Target, a DUF1440 domain-containing protein from Burkholderiales: MHPYLKDIVSGSLAGGLSMLVLALRGRAEKGSAVAPLNAPSHWLHGERALRQTRPSWRYTATGALIHHASALMWGGIFNRLIGKRGPATHPAKLAAGAAVMTAVAALVDFKMVPERLTPGFQHHLSRKSLVLTYGAFAAGLALAAMATRAQASRDGKTVQ

Starting binder, a minibinder of 92 residues: GEKLTEASVVLVIISETIATLEYVVKKLKKYRKSSGSGLSSKDVKAVKKLMKLVVAILAEALDTFAHDDDHNDDKTASIFEQLAELEEEVDR

Here is the predicted structure of the unmutated complex.
Amino acid sequence: MHPYLKDIVSGSLAGGLSMLVLALRGRAEKGSAVAPLNAPSHWLHGERALRQTRPSWRYTATGALIHHASALMWGGIFNRLIGKRGPATHPAKLAAGAAVMTAVAALVDFKMVPERLTPGFQHHLSRKSLVLTYGAFAAGLALAAMATRAQASRDGKTVQ
Amino acid sequence: GEKLTEASVVLVIISETIATLEYVVKKLKKYRKSSGSGLSSKDVKAVKKLMKLVVAILAEALDTFAHDDDHNDDKTASIFEQLAELEEEVDR
Repeated sequence: MHPYLKDIVSGSLAGGLSMLVLALRGRAEKGSAVAPLNAPSHWLHGERALRQTRPSWRYTATGALIHHASALMWGGIFNRLIGKRGPATHPAKLAAGAAVMTAVAALVDFKMVPERLTPGFQHHLSRKSLVLTYGAFAAGLALAAMATRAQASRDGKTVQ
Repeated sequence: GEKLTEASVVLVIISETIATLEYVVKKLKKYRKSSGSGLSSKDVKAVKKLMKLVVAILAEALDTFAHDDDHNDDKTASIFEQLAELEEEVDR
């Protein structure tokens, strides 16, 4: 598998699962599935983005793209780290690595970056909803890592 | 002109996520078949646990949705059916 394809799979699964949780929790807590998805667009549009509760190309598409790009970045970092451990890595270690990577991502997202670079959806969602969101992200990274290991094992196939 | 709706945004997220999960399951099925008749029980167990975790997270995300609104949305019901199918495919 091309290295960038692995990153796309990891980011798309982690990003997609977390986006789905964001939408479900946004509808449950704020009456708007798109409010948490609009929030990351505050990187470009400022605080106005945090008040947008309706779907729009300006805020919703931009927010989804920023979230997806961030997910691709974390997935790429994760894939480089698990690549050092080799193709025979025990599934439990891959899952633990995904959890650790996600905890690091959450720490960076909420505690280390300037306010402008936070995801923004922390302003809409309860702590429970954020835990569910990042839990889905971690599950996505772990599932994608299983597929990555499957590809590496195939490349190491012995002579028949 | 084409209007962006909340329903269409949710549908796109569901479709993209399920397509990516299908790809992952397909790659794992290839791995299982390539290793002969023996499947790594560790791999199957890990994937099933993660799929169950995903289902549990999505179900919990819906619980307060059910308190505030009807939980029989066609889009959310479709997700759980597709996830159950993908989980069963891991065993095949």

Where does this binder sit? Mostly on target helices lined with small and greasy residues: L13, G16, L17 and L20 on one stretch, A139, L143, M146, A147 and A150 on another. Around them lie the loop G31 to V34, a second loop near P55, and basic residues such as R27 and R154. Two binder helices do most of the work. Helix 1 runs from about E6 to S35, helix 2 from about K42 to D68. Every structure and every binding outcome below comes out of a computation; none was measured, and whether any of these designs really binds is unknown.

Each candidate edits the template, meaning the best design so far. The template changes only when a candidate is predicted to beat it.

## Candidate 1: positions 31 and 35

Will the target be bound less tightly after Y to A at position 31 and S to L at position 35, both near the end of helix 1?

Prediction: No, more tightly, by a plain margin. Both edits enter the template.

Y31 packs on the target's A150 and S153; A31 keeps only A150. Position 35 has no steady target contact before or after. Elsewhere, E6 gains V34, I13 gains G16 and V24 gains L143, while D43 loses its salt bridge with R149. Perhaps the smaller A31 lets the helix settle better against the target, but the two edits are not separated here.

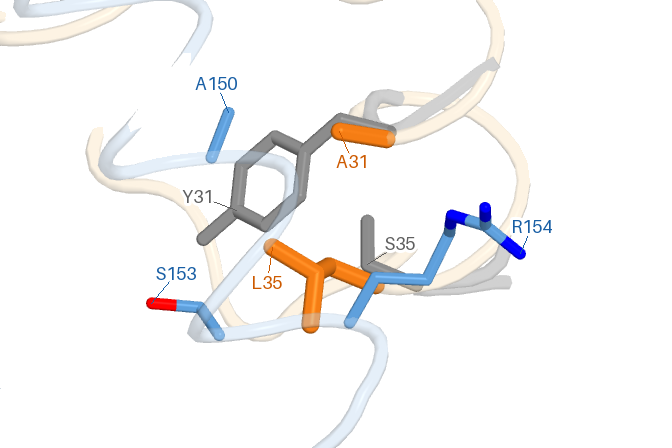
Close-up of Y to A at position 31 and S to L at position 35, with the old side chains gray, the new ones orange and the target's A150, S153 and R154 blue. These views use one predicted model apiece and draw its polar contacts as dashes; a bond that most other predictions lack is treated as absent in the text.

## Candidate 2: positions 4 and 10

In what direction, if any, would L to K at position 4 and V to I at position 10 move binding to the target?

Prediction: No direction; it stays put. The template is unchanged.

L4, in the loop before helix 1, packs on the target's P55, S56 and W57, and K4 loses all three. V10, on helix 1, only grazes L20 and A23; the larger I10 packs on A23. Nearby, the binder's E2 gains a salt bridge with the target's R54. That new charge pair may offset the packing lost at position 4.

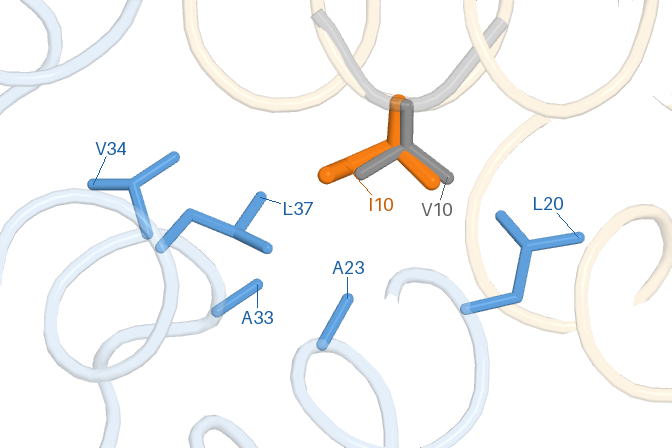
Close-up of V to I at position 10, with the target's L20, A23, A33, V34 and L37.

## Candidate 3: positions 31, 61 and 64

Should I prioritize A to V at position 31, A to L at position 61 and T to W at position 64 when choosing which binders to make?

Prediction: No, deprioritize it; binding falls a long way. The template stands.

All three new side chains are larger, and all three keep their target contacts. V31 packs on A150 and adds Q151. On helix 2, L61 holds L20 and adds L24, while W64 holds L24 and adds R27. The losses are elsewhere: K30 from R154, I57 from L17, E60 from L24. These contacts do not explain so large a fall. Excess bulk is a suspect, though no single edit can be blamed.

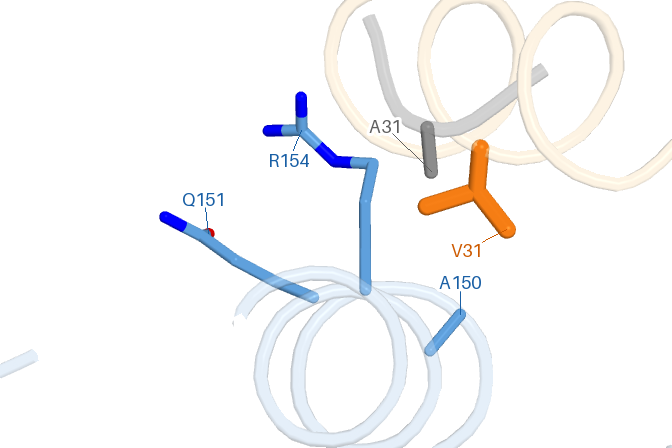
Close-up of A to V at position 31, with the target's A150, Q151 and R154.

## Candidate 4: positions 6, 27 and 51

Can you tell me whether E to I at position 6, K to D at position 27 and M to K at position 51 improves or worsens binding to the target?

Prediction: Worsens it, by a wide margin. The template stands.

In the template, E6 at the start of helix 1 packs on the target's A33 and V34, and its side chain hydrogen-bonds to the backbone of A33. K27, further along, packs on Q151; M51, on helix 2, packs on L143. With the edits, the model finds no binding pose it trusts, so new contacts cannot be read. Mismatched polarity is a likely reason: I6 cannot make that hydrogen bond, and K51 would bring charge to greasy L143. The share owed to each edit is unknown.

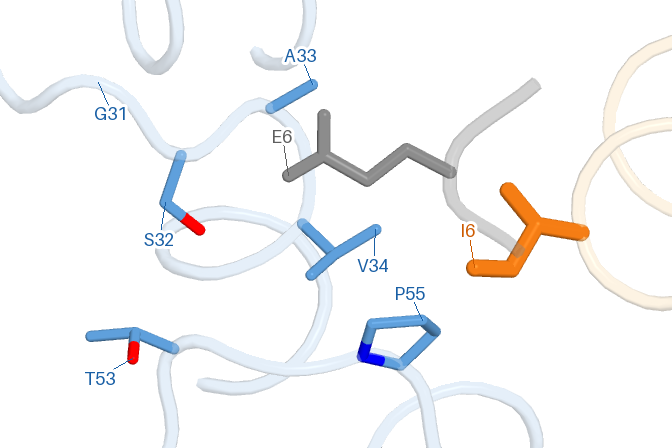
Close-up of E to I at position 6, laid onto the earlier design's pose, with the target's G31, S32, A33, V34, T53 and P55.

## Candidate 5: positions 8 and 35

Does the variant with S to D at position 8 and L to S at position 35 show enhanced affinity over the template?

Prediction: No, comparable. The template keeps L35.

Neither helix 1 position holds a steady target contact, before or after. The only change is that V9 gains packing on the target's V34. Side chains that do not press on the target probably have little to lose. Since S35 is also the starting residue, L35 may not have been what lifted the first candidate, though the edit at position 8 could mask an effect.

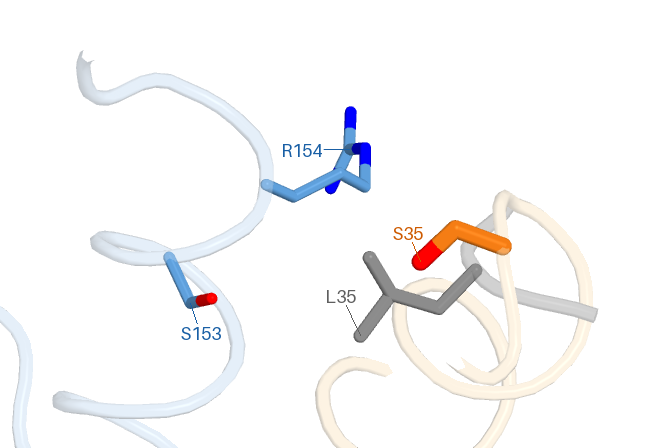
Close-up of L to S at position 35, with the target's S153 and R154.

## Candidate 6: positions 21 and 53

Will the target be bound less tightly after L to K at position 21 and L to I at position 53?

Prediction: Yes, far less tightly. The template stands.

L21, midway along helix 1, packs on the target's L13. L53, on helix 2, only brushes A139. After the edits no reliable pose emerges. The likelier culprit is K21, whose charge suits greasy L13 poorly, whereas L to I is a mild swap; still, the pair was not split.

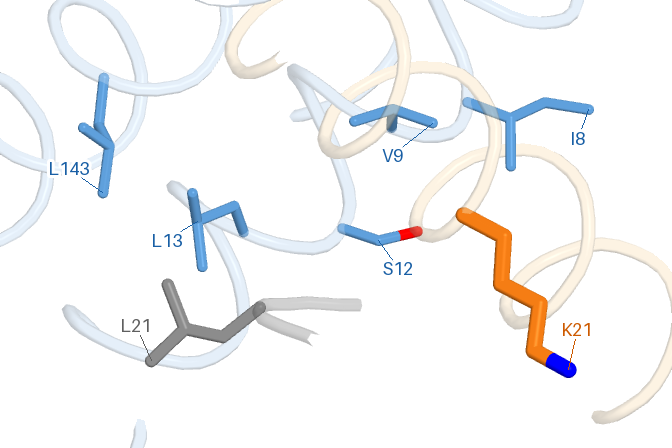
Close-up of L to K at position 21, laid onto the earlier design's pose, with the target's I8, V9, S12, L13 and L143.

## Candidate 7: positions 6, 54 and 57

In what direction, if any, would E to Q at position 6, V to I at position 54 and I to V at position 57 move binding to the target?

Prediction: No direction; binding holds level. The template is unchanged.

Q6 still hydrogen-bonds through its side chain to the backbone of the target's A33 and still packs on V34. On helix 2, I54 keeps L17 and L143 and adds A139, and V57 keeps L17. The edits probably cost little because polar replaces polar and greasy replaces greasy, at similar sizes.

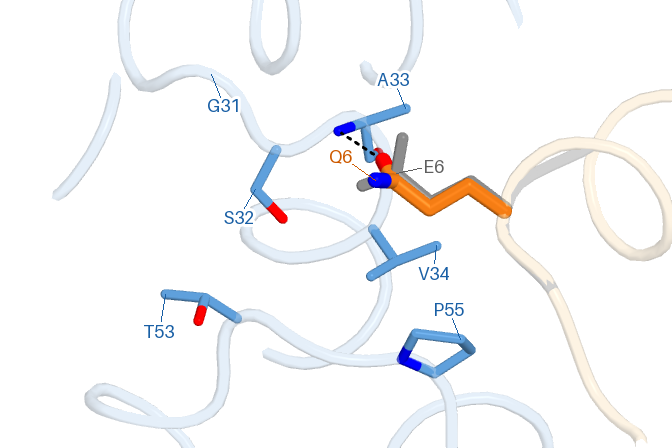
Close-up of E to Q at position 6, with the target's G31, S32, A33, V34, T53 and P55.

## Candidate 8: positions 28, 46 and 47

Should I prioritize L to Y at position 28, A to K at position 46 and V to T at position 47 when choosing which binders to make?

Prediction: Yes, prioritize it; binding rises by a wide margin. All three edits enter the template.

On helix 1, L28 packs on the target's M146 and A147; Y28 packs on A147 and A150. On helix 2, K46 lightly touches P91 and A92 where A46 had no steady contact, and position 47 trades P91 for M146. L35 now reaches R154, while K27 and K30 let go of Q151 and R154. A broad aromatic ring may suit the small alanines at 147 and 150, but the gain belongs to the trio until the edits are tried apart.

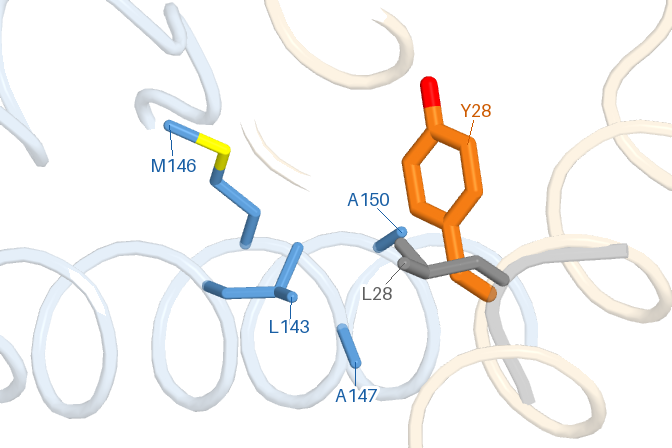
Close-up of L to Y at position 28, with the target's L143, M146, A147 and A150.

## Candidate 9: positions 12 and 27

Can you tell me whether V to A at position 12 and K to M at position 27 improves or worsens binding to the target?

Prediction: Neither; it looks neutral. The template is unchanged.

Position 12 has no steady target contact either way. K27 barely meets Q151, whereas M27 packs on the target's M1, A147, T148 and Q151. Meanwhile E6 loses its packing on S32 and V34, which may cancel what the greasy M27 adds.

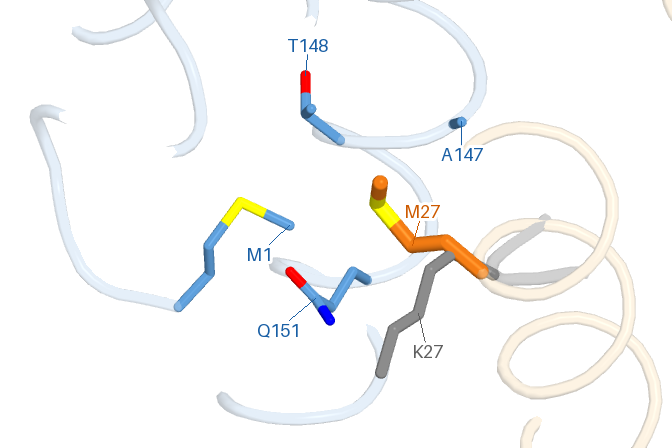
Close-up of K to M at position 27, with the target's M1, A147, T148 and Q151.

## Candidate 10: positions 2, 27 and 70

Does the variant with E to K at position 2, K to M at position 27 and D to P at position 70 show enhanced affinity over the template?

Prediction: No, comparable. The template is unchanged.

M27 makes the same four contacts as in the previous candidate. K2, in the leading loop, hydrogen-bonds to the target's W57 through its own backbone, so the lysine side chain is not what makes that bond. Position 70, in the loop after helix 2, touches nothing steadily. E6 loses V34 and I13 loses G16, again a possible offset to the packing M27 brings.

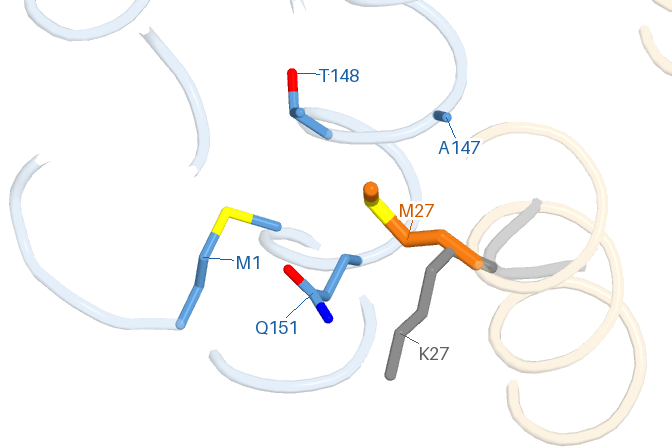
Close-up of K to M at position 27, with the target's M1, A147, T148 and Q151.

## Candidate 11: positions 5, 13 and 64

Will the target be bound less tightly after T to W at position 5, I to F at position 13 and T to W at position 64?

Prediction: Yes, far less tightly. The template stands.

T5 scarcely touches the target's P55. I13, on helix 1, packs on G16, M19 and L20, and T64, on helix 2, packs on L24. With three bulky aromatics in place, the model cannot settle on a pose. Size is the plausible problem, but which ring does the damage is unresolved. W64 also appeared in candidate 3, likewise in company.

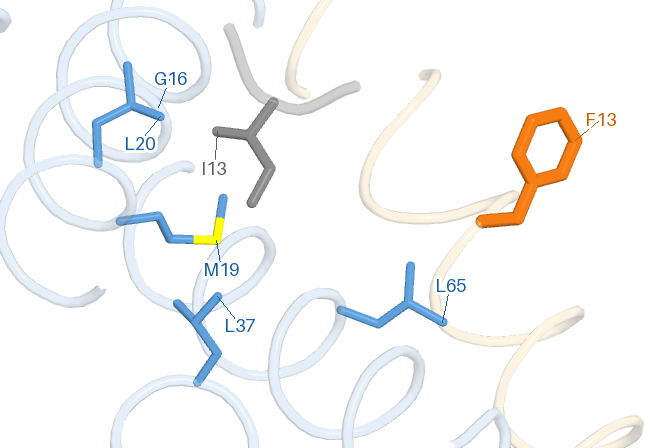
Close-up of I to F at position 13, laid onto the earlier design's pose, with the target's G16, M19, L20, L37 and L65.

## Candidate 12: positions 6 and 58

In what direction, if any, would E to D at position 6 and L to Q at position 58 move binding to the target?

Prediction: Downward, and far. The template stands.

E6 now does several jobs: a salt bridge with the target's R27, a side-chain hydrogen bond to the backbone of A33, and packing on S32, A33 and V34. L58, on helix 2, just grazes L20. The edited design yields no dependable pose. D6 keeps the charge but is shorter, so it may not reach all those partners. Q58 could share the blame.

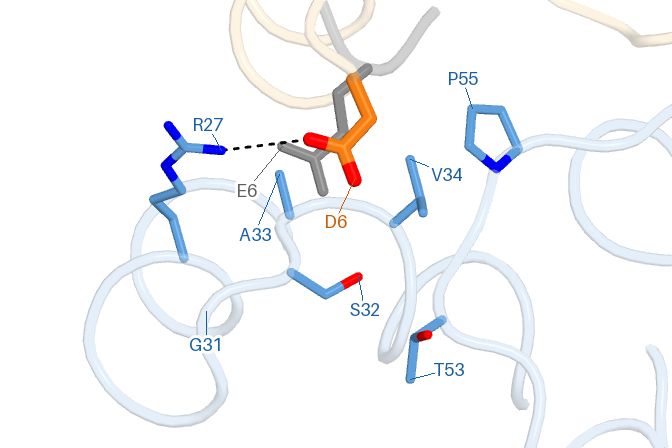
Close-up of E to D at position 6, with the target's R27, G31, S32, A33, V34, T53 and P55.

## Candidate 13: positions 28, 43 and 68

Should I prioritize Y to I at position 28, D to Y at position 43 and D to E at position 68 when choosing which binders to make?

Prediction: No particular reason; binding is unchanged. The template keeps Y28.

I28 holds A147 but loses A150. At the start of helix 2, D43 hydrogen-bonds to the target's H90 and packs on P91; Y43 keeps P91, adds M146 and hydrogen-bonds to that residue's backbone. E68 preserves the salt bridge with R27, acid for acid. The larger Y43 may make up for what position 28 gives away.

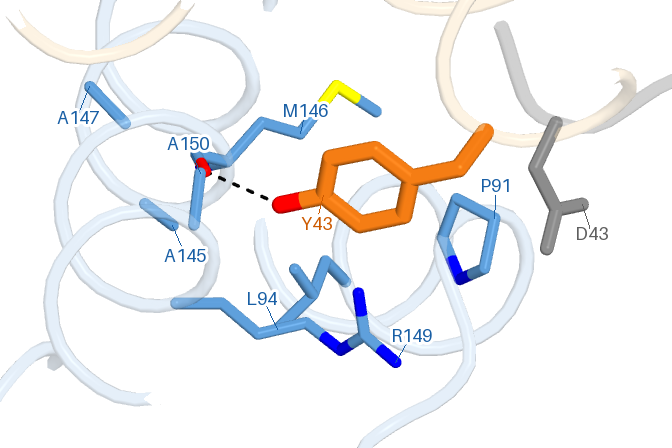
Close-up of D to Y at position 43, with the target's P91, L94, A145, M146, A147, R149 and A150.

## Candidate 14: positions 6 and 31

Can you tell me whether E to F at position 6 and A to G at position 31 improves or worsens binding to the target?

Prediction: Worsens it, by a wide margin. The template stands.

Once more the computed pose falls apart. F6 has no charge to pair with the target's R27 and cannot replace E6's side-chain hydrogen bond to A33, a probable cause. A31 packs on A150, and G31 has no side chain to do so; its share of the loss is not isolated.

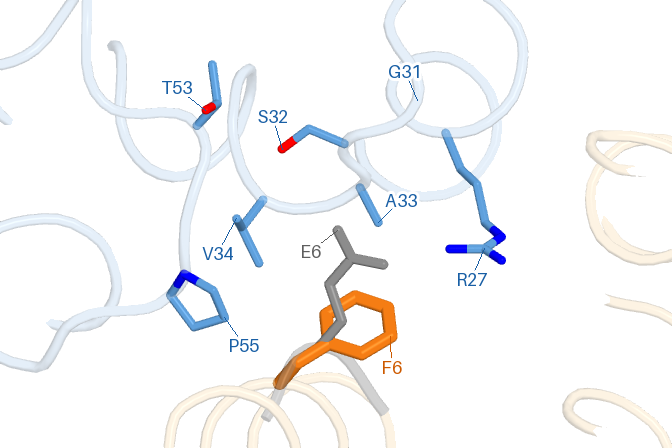
Close-up of E to F at position 6, with the target's R27, G31, S32, A33, V34, T53 and P55.

## Candidate 15: positions 30 and 35

Does the variant with K to R at position 30 and L to Q at position 35 show enhanced affinity over the template?

Prediction: No, comparable. The template is unchanged.

K30 sits near the target's R154, positive beside positive; R30 has no steady contact. L35 packs on S153 and R154, and Q35 drops both. V24 gains A144 and K27 gains Q151, which may balance the lost packing.

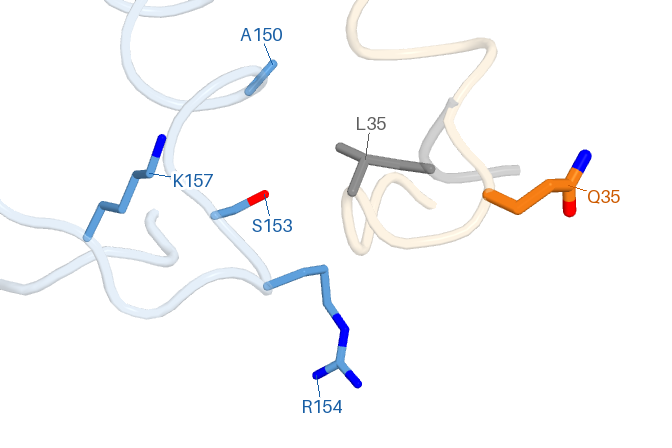
Close-up of L to Q at position 35, with the target's A150, S153, R154 and K157.

## The best design

The overall best is the template set by candidate 8, carrying A31, L35, Y28, K46 and T47, and predicted to bind far better than the start: GEKLTEASVVLVIISETIATLEYVVKKYKKARKSLGSGLSSKDVKKTKKLMKLVVAILAEALDTFAHDDDHNDDKTASIFEQLAELEEEVDR

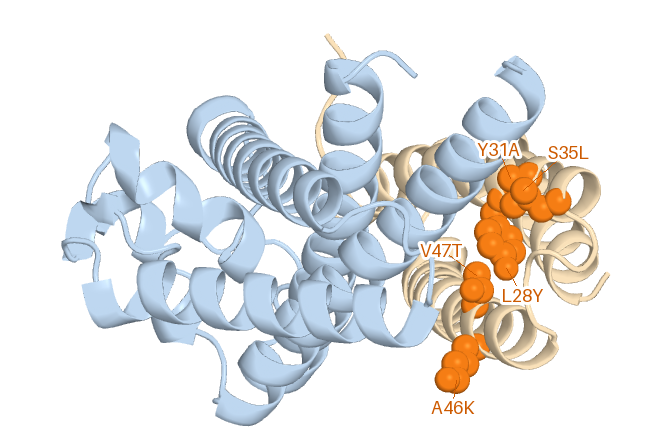
The whole final complex, with the target pale blue, the binder pale orange and the side chains that differ from the start shown as orange spheres.

## What this target wants from a binder

What do the predictions favor? At position 6, a side chain that can hydrogen-bond to the backbone of A33: E is kept, and Q holds level. I, D and F all appear in candidates that fall far, though never alone. Near R27, an acid at position 68 is favored, either D or E.

Facing the greasy helices, they favor greasy side chains of moderate size at positions 13, 21, 51, 54 and 57. V and I trade places at 54 and 57 without predicted cost. Charge at 21 or 51, and the larger F at 13, occur only in candidates that fall far, again in company.

Facing A150, A at position 31 belongs to a predicted gain, while V and G belong to large losses. Y28 arrives with the largest gain, yet I28 holds level alongside other edits, so its own worth is open. W at position 64 is best avoided on present evidence, having been in two failing sets.

Where is there freedom? Positions 8, 12 and 70 lack steady target contact, and position 35 accepts S or Q in level candidates. M27 adds contacts without a predicted gain: more touching is not, by itself, tighter binding.